A glycine in a surface loop is the most distinctive residue of this site: lacking a side chain, it meets the binder through its backbone. It belongs to the target, a zinc finger CGNR domain-containing protein from Actinoplanes, and the binder is a nanobody. Every structure and binding outcome here comes from computation rather than experiment.

Target: MVWHAGRVELDQHWLSYVHDAFALANAVGPAFAHGKPHLSSPGEAAAVAVPRLPVLTDADARTLDDTGRELWQILRDVAADNAAAAADPVGGGAAAAERLNVLMGRVDARPRMVRNGAAGHWHLHFRSAAGGEGMRWSANLAVAAGMLLGSGDFVRVKGCQAARCERVFLDGTRNRSQQFCSTRCQDRVKASAHRERRRAETGAAS

Starting nanobody: DVQLVESGGGLVQPGGSLRLSCAASESISSFGMMAWYRQGPGEQRELVAVIFGEVITDYADSVKGRFTISRDNAKNMVYLLMSNLRPEDTAVYYCNRSEQGPWGQGTQVTVSS

A model of the two together, with the target as the first chain:
């Protein structure tokens, strides 16, 4: 990439929000997860998926559910582009980037200089000027997704390859060889392959 | 209830090295985020290093270039290699997945001249 010097760096602050963005997306977006229908409970999924969230109003929880569904779709699209680019390394990402721009606009993700008390240092946040906690968190999660996509690590965004799992994940392995969102799905695929082999052995013999 | 047990702390001279270990009582997702925190005397607990998966890492500015976080997924272990230790690195060190706890007992690192 000719413009590597201009790429966004993911520091520990933004990596924490990236983690939360994937957690929220997977809590509300998939129809299937871990081999089962995924039943999201509107308004509850965010609090369970992102434990550091404050207590939310119902309106804030709905805002976060909507944000999570959009983030899931964005990350799914990136994962699909990355899978296609493995055969052709050029292209992809324009639709996901534009959808993310729309989301950041909708949640009013504006840069603001803030500090923690009069003695605190000034730092940059991305948040709605007028919104409640739902909008504030949605803005930071959307910006974190943008920082991931603008970093060299966007190629590590993947979809789970296990049957009946629509979860997305960030592949942090050295050789980018992770195929499943979790060891649960990895074990489930191993168990399914074992049963298929046994059925083929017994079915072929009769 | 996953418990995280920190070990490897001790007393060292400035410029010395230590390797801290974080062991889980049960399997931790090898694909998630793990972090080291520290709390000095009279200080708030601060994030020192974070690892996502095996290779996506970052550090507090005060420890960059001296500390290295790593993990061994086969052993359910996370490590913090601390080099060129300074008196200001004196703290109780904790590993965790989030800032909310529960926190382990931690492991004491003391750097004294």

Numbering runs sequentially along each chain, without an antibody scheme. The glycine, target Gly172, forms backbone hydrogen bonds with Glu54 and Val55 in the binder's CDR2 loop. Other binder residues lie against a target helix bearing Gln12, Leu15 and His19. Each variant is made from, and compared with, the baseline, meaning the best design so far.

## Variant 1: D58K

Binder Asp58, in CDR2, touches target Asp11 and Gln12 and hydrogen-bonds to the Gln12 backbone. Following D58K, the complex is predicted to be more stable, and the change enters the baseline.

Lys58 contacts target Leu10, Asp11, Gln12 and Leu15. In the binder's framework, Leu47 gains a backbone hydrogen bond to Gln12 and contact with His13, while Val50 reaches Leu15. Removing a negative charge beside Asp11 probably helps.

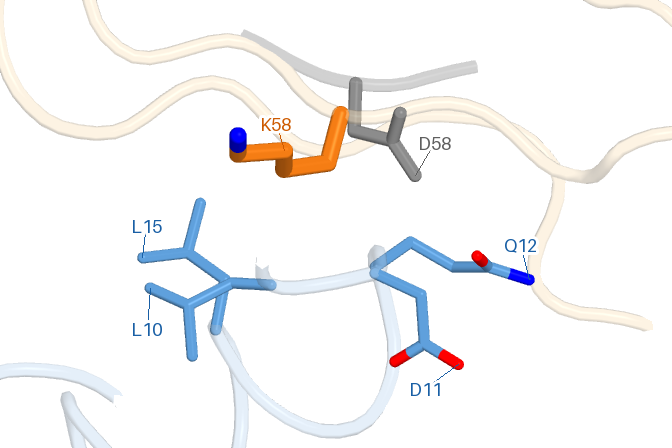
D58K, with the old side chain gray, the new one orange, and target Leu10, Asp11, Gln12 and Leu15 blue. Each close-up shows one of several predicted models, with close polar atoms joined by dashes; the text counts only contacts that most of the models share.

## Variant 2: G53W and V55T

In CDR2, Gly53 only grazes target Gly172, while Val55 pairs with that residue's backbone and rests against target Arg174. In the G53W/V55T variant, predicted recognition of the target is far poorer, so the baseline stays.

No reliable pose emerges. Tryptophan adds bulk and threonine adds polarity, but this pair cannot separate their effects.

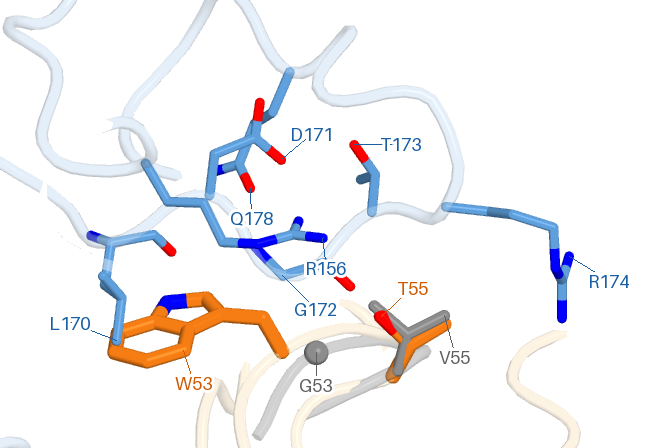
G53W and V55T overlaid on the baseline pose, near target Gly172, Thr173 and Arg174.

## Variant 3: G53I

Binder Gly53, at the edge of target Gly172, becomes a branched, hydrophobic isoleucine. For binding, G53I is predicted to be highly detrimental.

The binder cannot be placed with confidence. The loop may lack room for this side chain, or need a backbone shape that glycine adopts more easily.

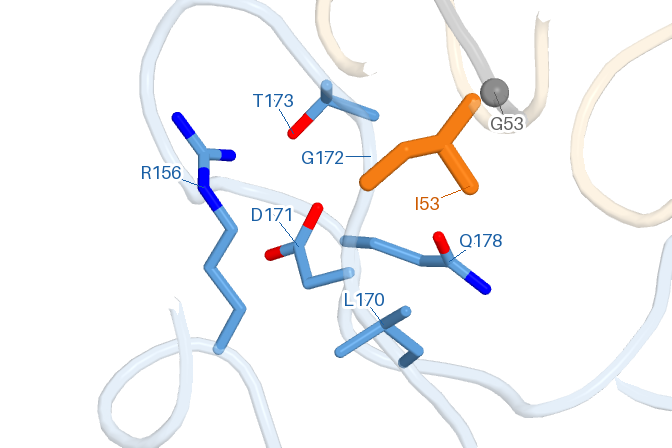
G53I overlaid on the baseline pose, near target Leu170, Asp171 and Gly172.

## Variant 4: V55T

Binder Val55, which meets target Gly172 and Arg174, now changes alone, trading a methyl group for a hydroxyl. The V55T mutant shows diminished binding in the prediction and is set aside.

Thr55 keeps the backbone bond and both neighbors. Binder Lys58 gains a salt bridge to target Glu9, but binder Ile56 loses contact with target Arg156. A polar group may suit this spot less well. The milder loss suggests that Trp53 contributes to the larger one in variant 2.

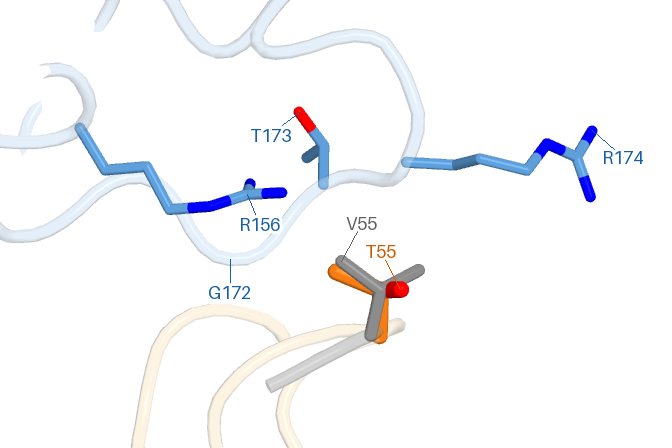
V55T with target Arg156, Gly172, Thr173 and Arg174.

## Variant 5: G53Y

Tyrosine puts an aromatic ring where binder Gly53 brushes target Gly172. With G53Y in place, predicted binding falls sharply.

There is no dependable pose from which to read contacts, though crowding against the target loop is plausible.

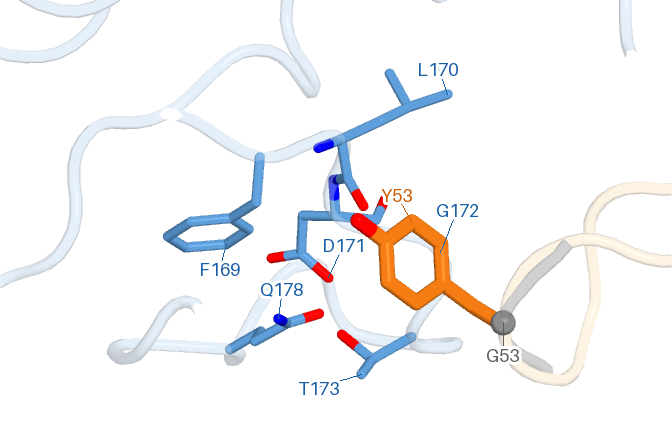
G53Y overlaid on the baseline pose, near target Phe169, Leu170 and Gly172.

## Variant 6: G53H

Histidine offers a smaller, polar ring in place of binder Gly53, beside target Gly172. Once G53H is made, the modelled interaction is severely undermined.

The binder's placement is again uncertain. The ring's capacity for hydrogen bonding apparently cannot make up for losing glycine.

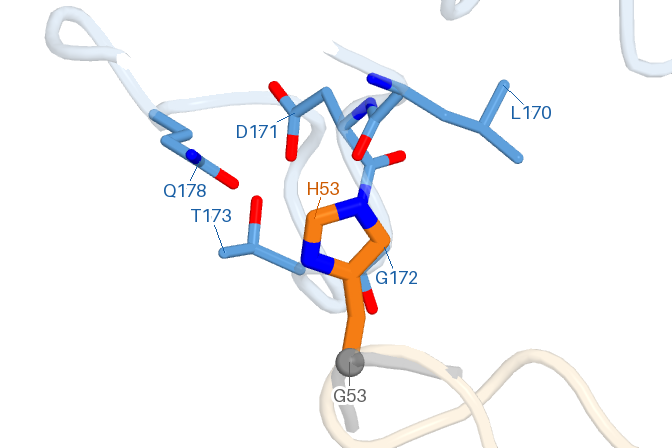
G53H overlaid on the baseline pose, near target Asp171, Gly172 and Thr173.

## Variant 7: V55L

Binder Val55, against target Gly172 and Arg174, becomes the longer leucine. Following V55L, the complex is expected to be far less stable.

No trustworthy pose results. Threonine preserves valine's branching next to the backbone and costs less than leucine, so shape may matter more here than hydrophobicity alone.

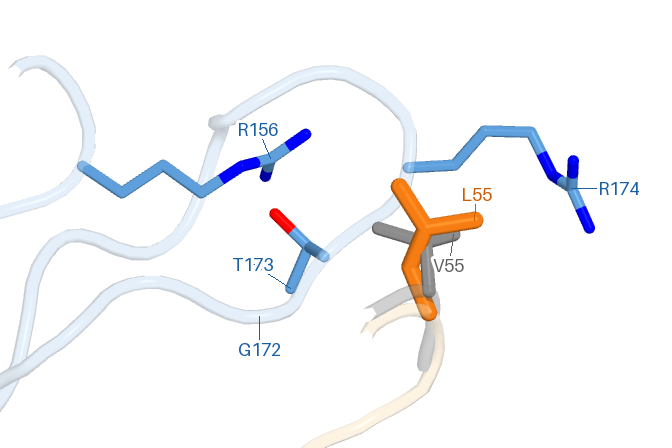
V55L with target Arg156, Gly172, Thr173 and Arg174.

## Variant 8: F31M and G53L

Binder Phe31, in CDR1, lies against target Gln178, Ser182 and Thr183, while Gly53 skims target Gly172. In the F31M/G53L variant, computed recognition is much poorer.

The contacts cannot be assigned reliably. Earlier results make Leu53 the likelier cause, although neither change is isolated.

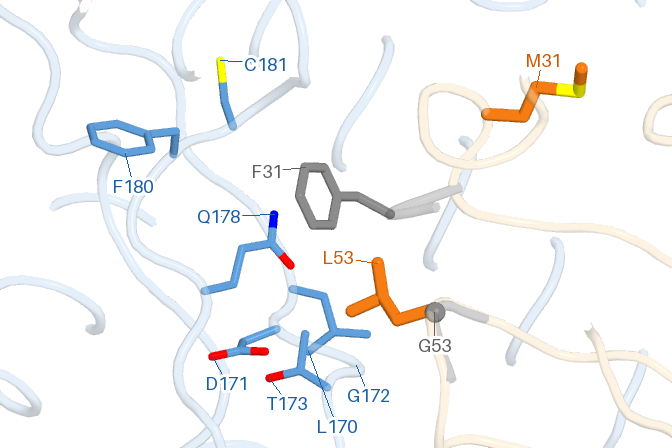
F31M and G53L overlaid on the baseline pose, near target Gly172, Gln178 and Cys181.

## Variant 9: F52W and K58V

In CDR2, Phe52 touches target His19 and Leu170, and Lys58 touches target Leu10, Asp11, Gln12 and Leu15. For predicted binding, F52W with K58V is detrimental, and neither is kept.

Trp52 adds target Leu15, Val18 and a hydrogen bond to the Leu170 backbone, while Val58 gives up Leu10. Binder Met33 loses target Ser16, and binder Leu47 loses its Gln12 hydrogen bond and His13 contact. The larger ring may gain contacts at its neighbors' expense, but valine could also be responsible.

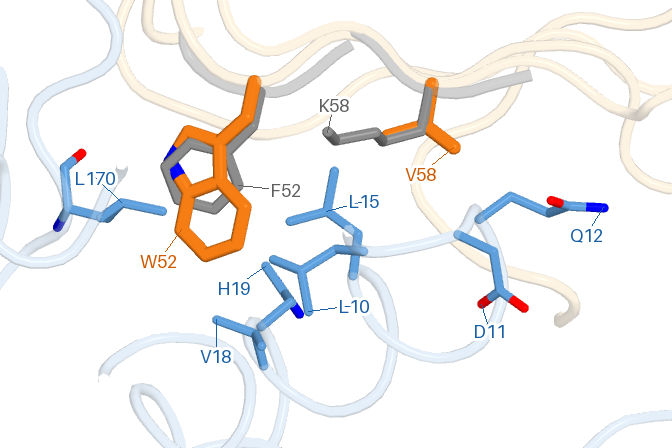
F52W and K58V with target Gln12, Leu15, Val18, His19 and Leu170.

## Variant 10: G53A

Alanine adds just a methyl group to binder Gly53, next to target Gly172. The G53A mutant has greatly diminished predicted binding.

Even this small change leaves no convincing pose. That points to a very tight space or to backbone angles that favor glycine.

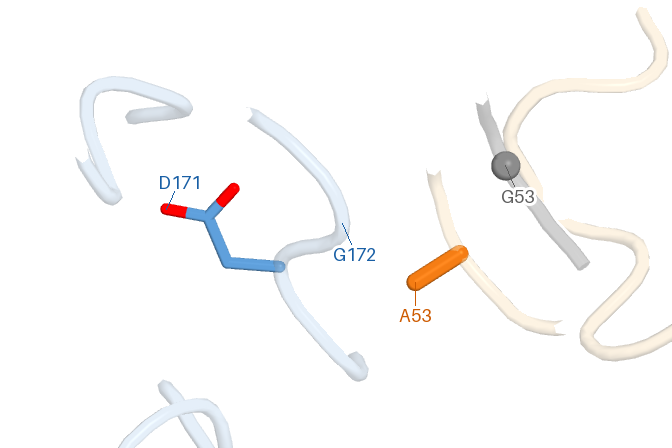
G53A with target Asp171 and Gly172.

## Variant 11: G53D

Aspartate brings a negative charge to the light contact between binder Gly53 and target Gly172. With G53D in place, computed binding drops steeply.

The pose is unresolved. Repulsion from target Asp171 could contribute, but uncharged replacements also fare badly, so losing glycine is the simpler explanation.

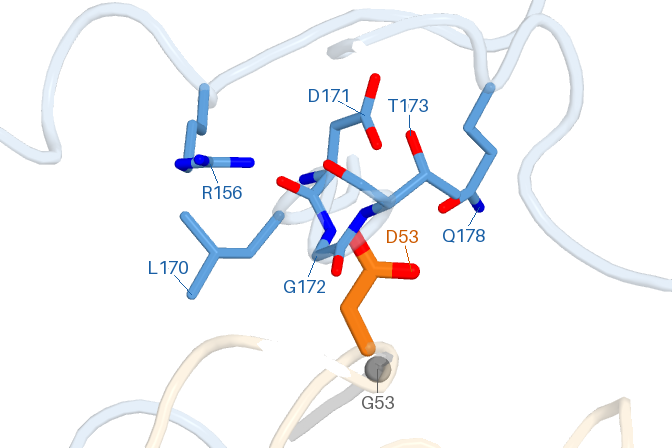
G53D overlaid on the baseline pose, near target Arg156, Asp171 and Gly172.

## Variant 12: F31M and I56V

Binder Phe31 contacts target Gln178, Ser182 and Thr183. Ile56, in CDR2, sits among target Leu15, Arg156, Leu170 and Gly172. Once F31M and I56V are made, the predicted interaction is weakened, and the baseline stands.

Met31 loses Thr183 and Val56 loses Leu170, although binder Gln100 picks up target Arg52. Reduced packing at either changed position could explain the loss.

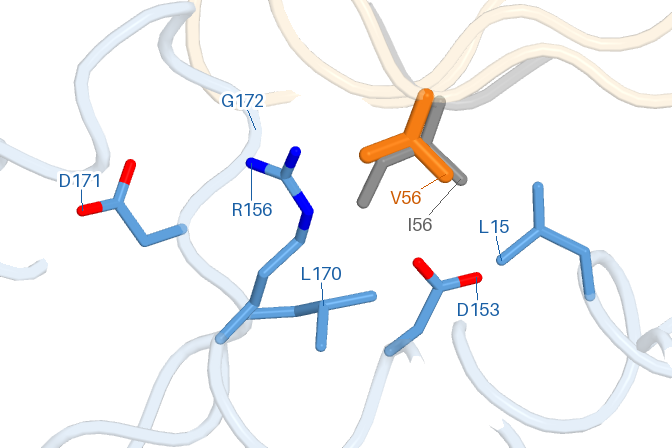
I56V with target Leu15, Arg156, Leu170 and Gly172.

## Variant 13: F31W

Tryptophan enlarges the ring that binder Phe31 presents to target Gln178, Ser182 and Thr183. Following F31W, the modelled complex is about equally stable, and the baseline retains phenylalanine.

Trp31 makes no persistent contact with the target, which suggests that this patch contributes little.

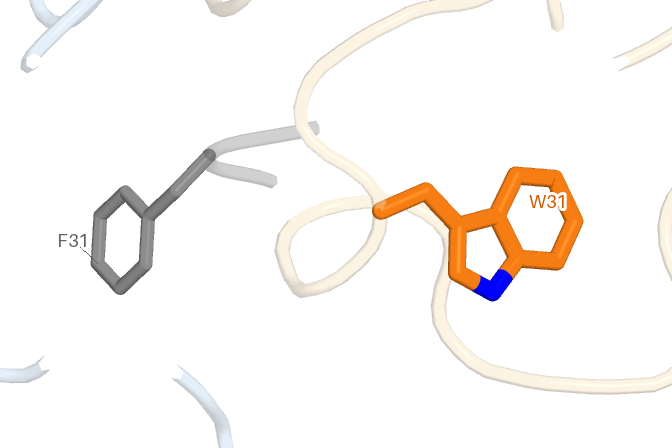
F31W with the earlier binder overlaid on the new pose and no target residue near enough to draw.

## Variant 14: F52L and Q100R

Binder Phe52 meets target His19 and Leu170, while Gln100, in CDR3, touches target Pro51. In the F52L/Q100R variant, predicted recognition is better, and both changes join Lys58 in the baseline.

Leu52 keeps both neighbors, so an aromatic ring seems unnecessary. Arg100 lies against target Arg52 and hydrogen-bonds to the backbone of target Leu53. The gain may come from leucine's fit, arginine's reach or both.

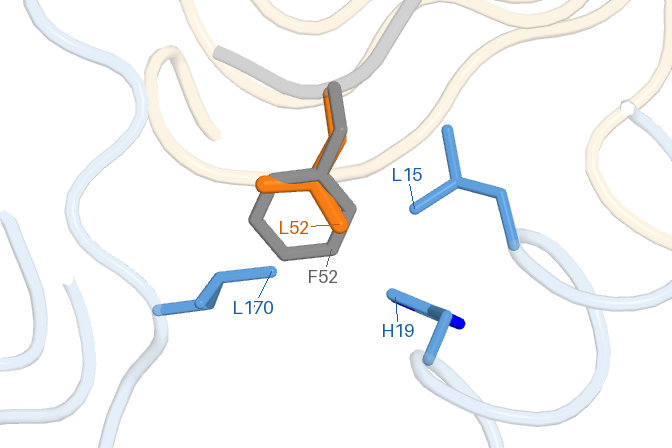
F52L with target Leu15, His19 and Leu170.

## Variant 15: K58A

Binder Lys58, alongside target Leu10, Asp11, Gln12 and Leu15, is trimmed to alanine. For binding, K58A is predicted to be beneficial, and it is carried forward.

Ala58 keeps all those neighbors except Leu10. In the binder's framework, Ala60 gains a backbone hydrogen bond to target Gln12, and Lys64 forms a salt bridge with target Glu9. Position 58 evidently needs no positive charge, and a small side chain may let the framework settle closer.

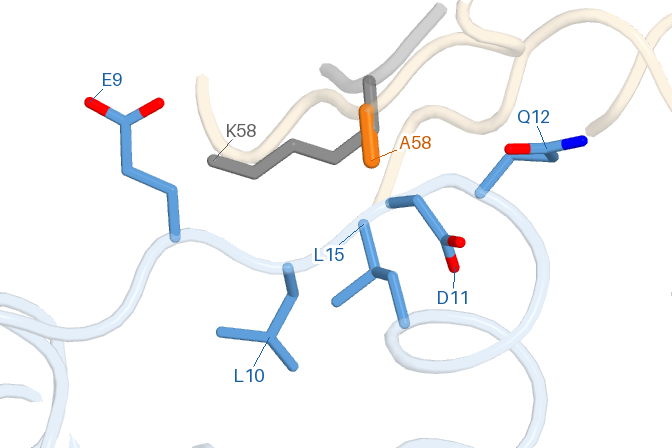
K58A with target Glu9, Leu10, Asp11, Gln12 and Leu15.

## What this target wants

The best design carries F52L, D58A and Q100R relative to the start. It is predicted to bind far better, with a confidently modelled interface.

Final nanobody: DVQLVESGGGLVQPGGSLRLSCAASESISSFGMMAWYRQGPGEQRELVAVILGEVITAYADSVKGRFTISRDNAKNMVYLLMSNLRPEDTAVYYCNRSERGPWGQGTQVTVSS

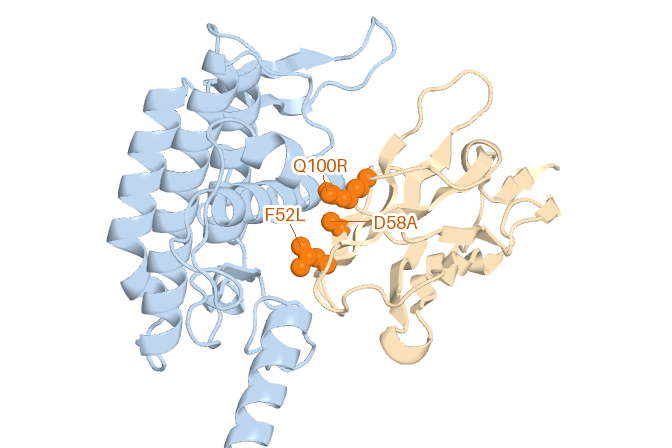
The final complex, with the target pale blue, the binder pale orange, and the side chains of F52L, D58A and Q100R as orange spheres.

The predictions favor an interface centered on CDR2. Binder Glu54 and Val55 pair with the backbone of target Gly172, supported by glycine at 53, compact hydrophobic valine at 55, and aliphatic Leu52 and Ile56 against target Leu170. A small, neutral residue suits position 58, while framework Leu47, Val50 and Ala60 engage target Gln12 and positively charged Lys64 meets target Glu9.

At the edges, binder position 31 tolerates either aromatic residue tried. Arg100, favored only in combination with Leu52, ends up against target Pro51, with binder Glu99 touching target Arg52. The predictions argue most strongly against replacing binder Gly53 or placing leucine at 55. They also disfavor threonine at 55, aspartate at 58, and the pairs F52W/K58V and F31M/I56V.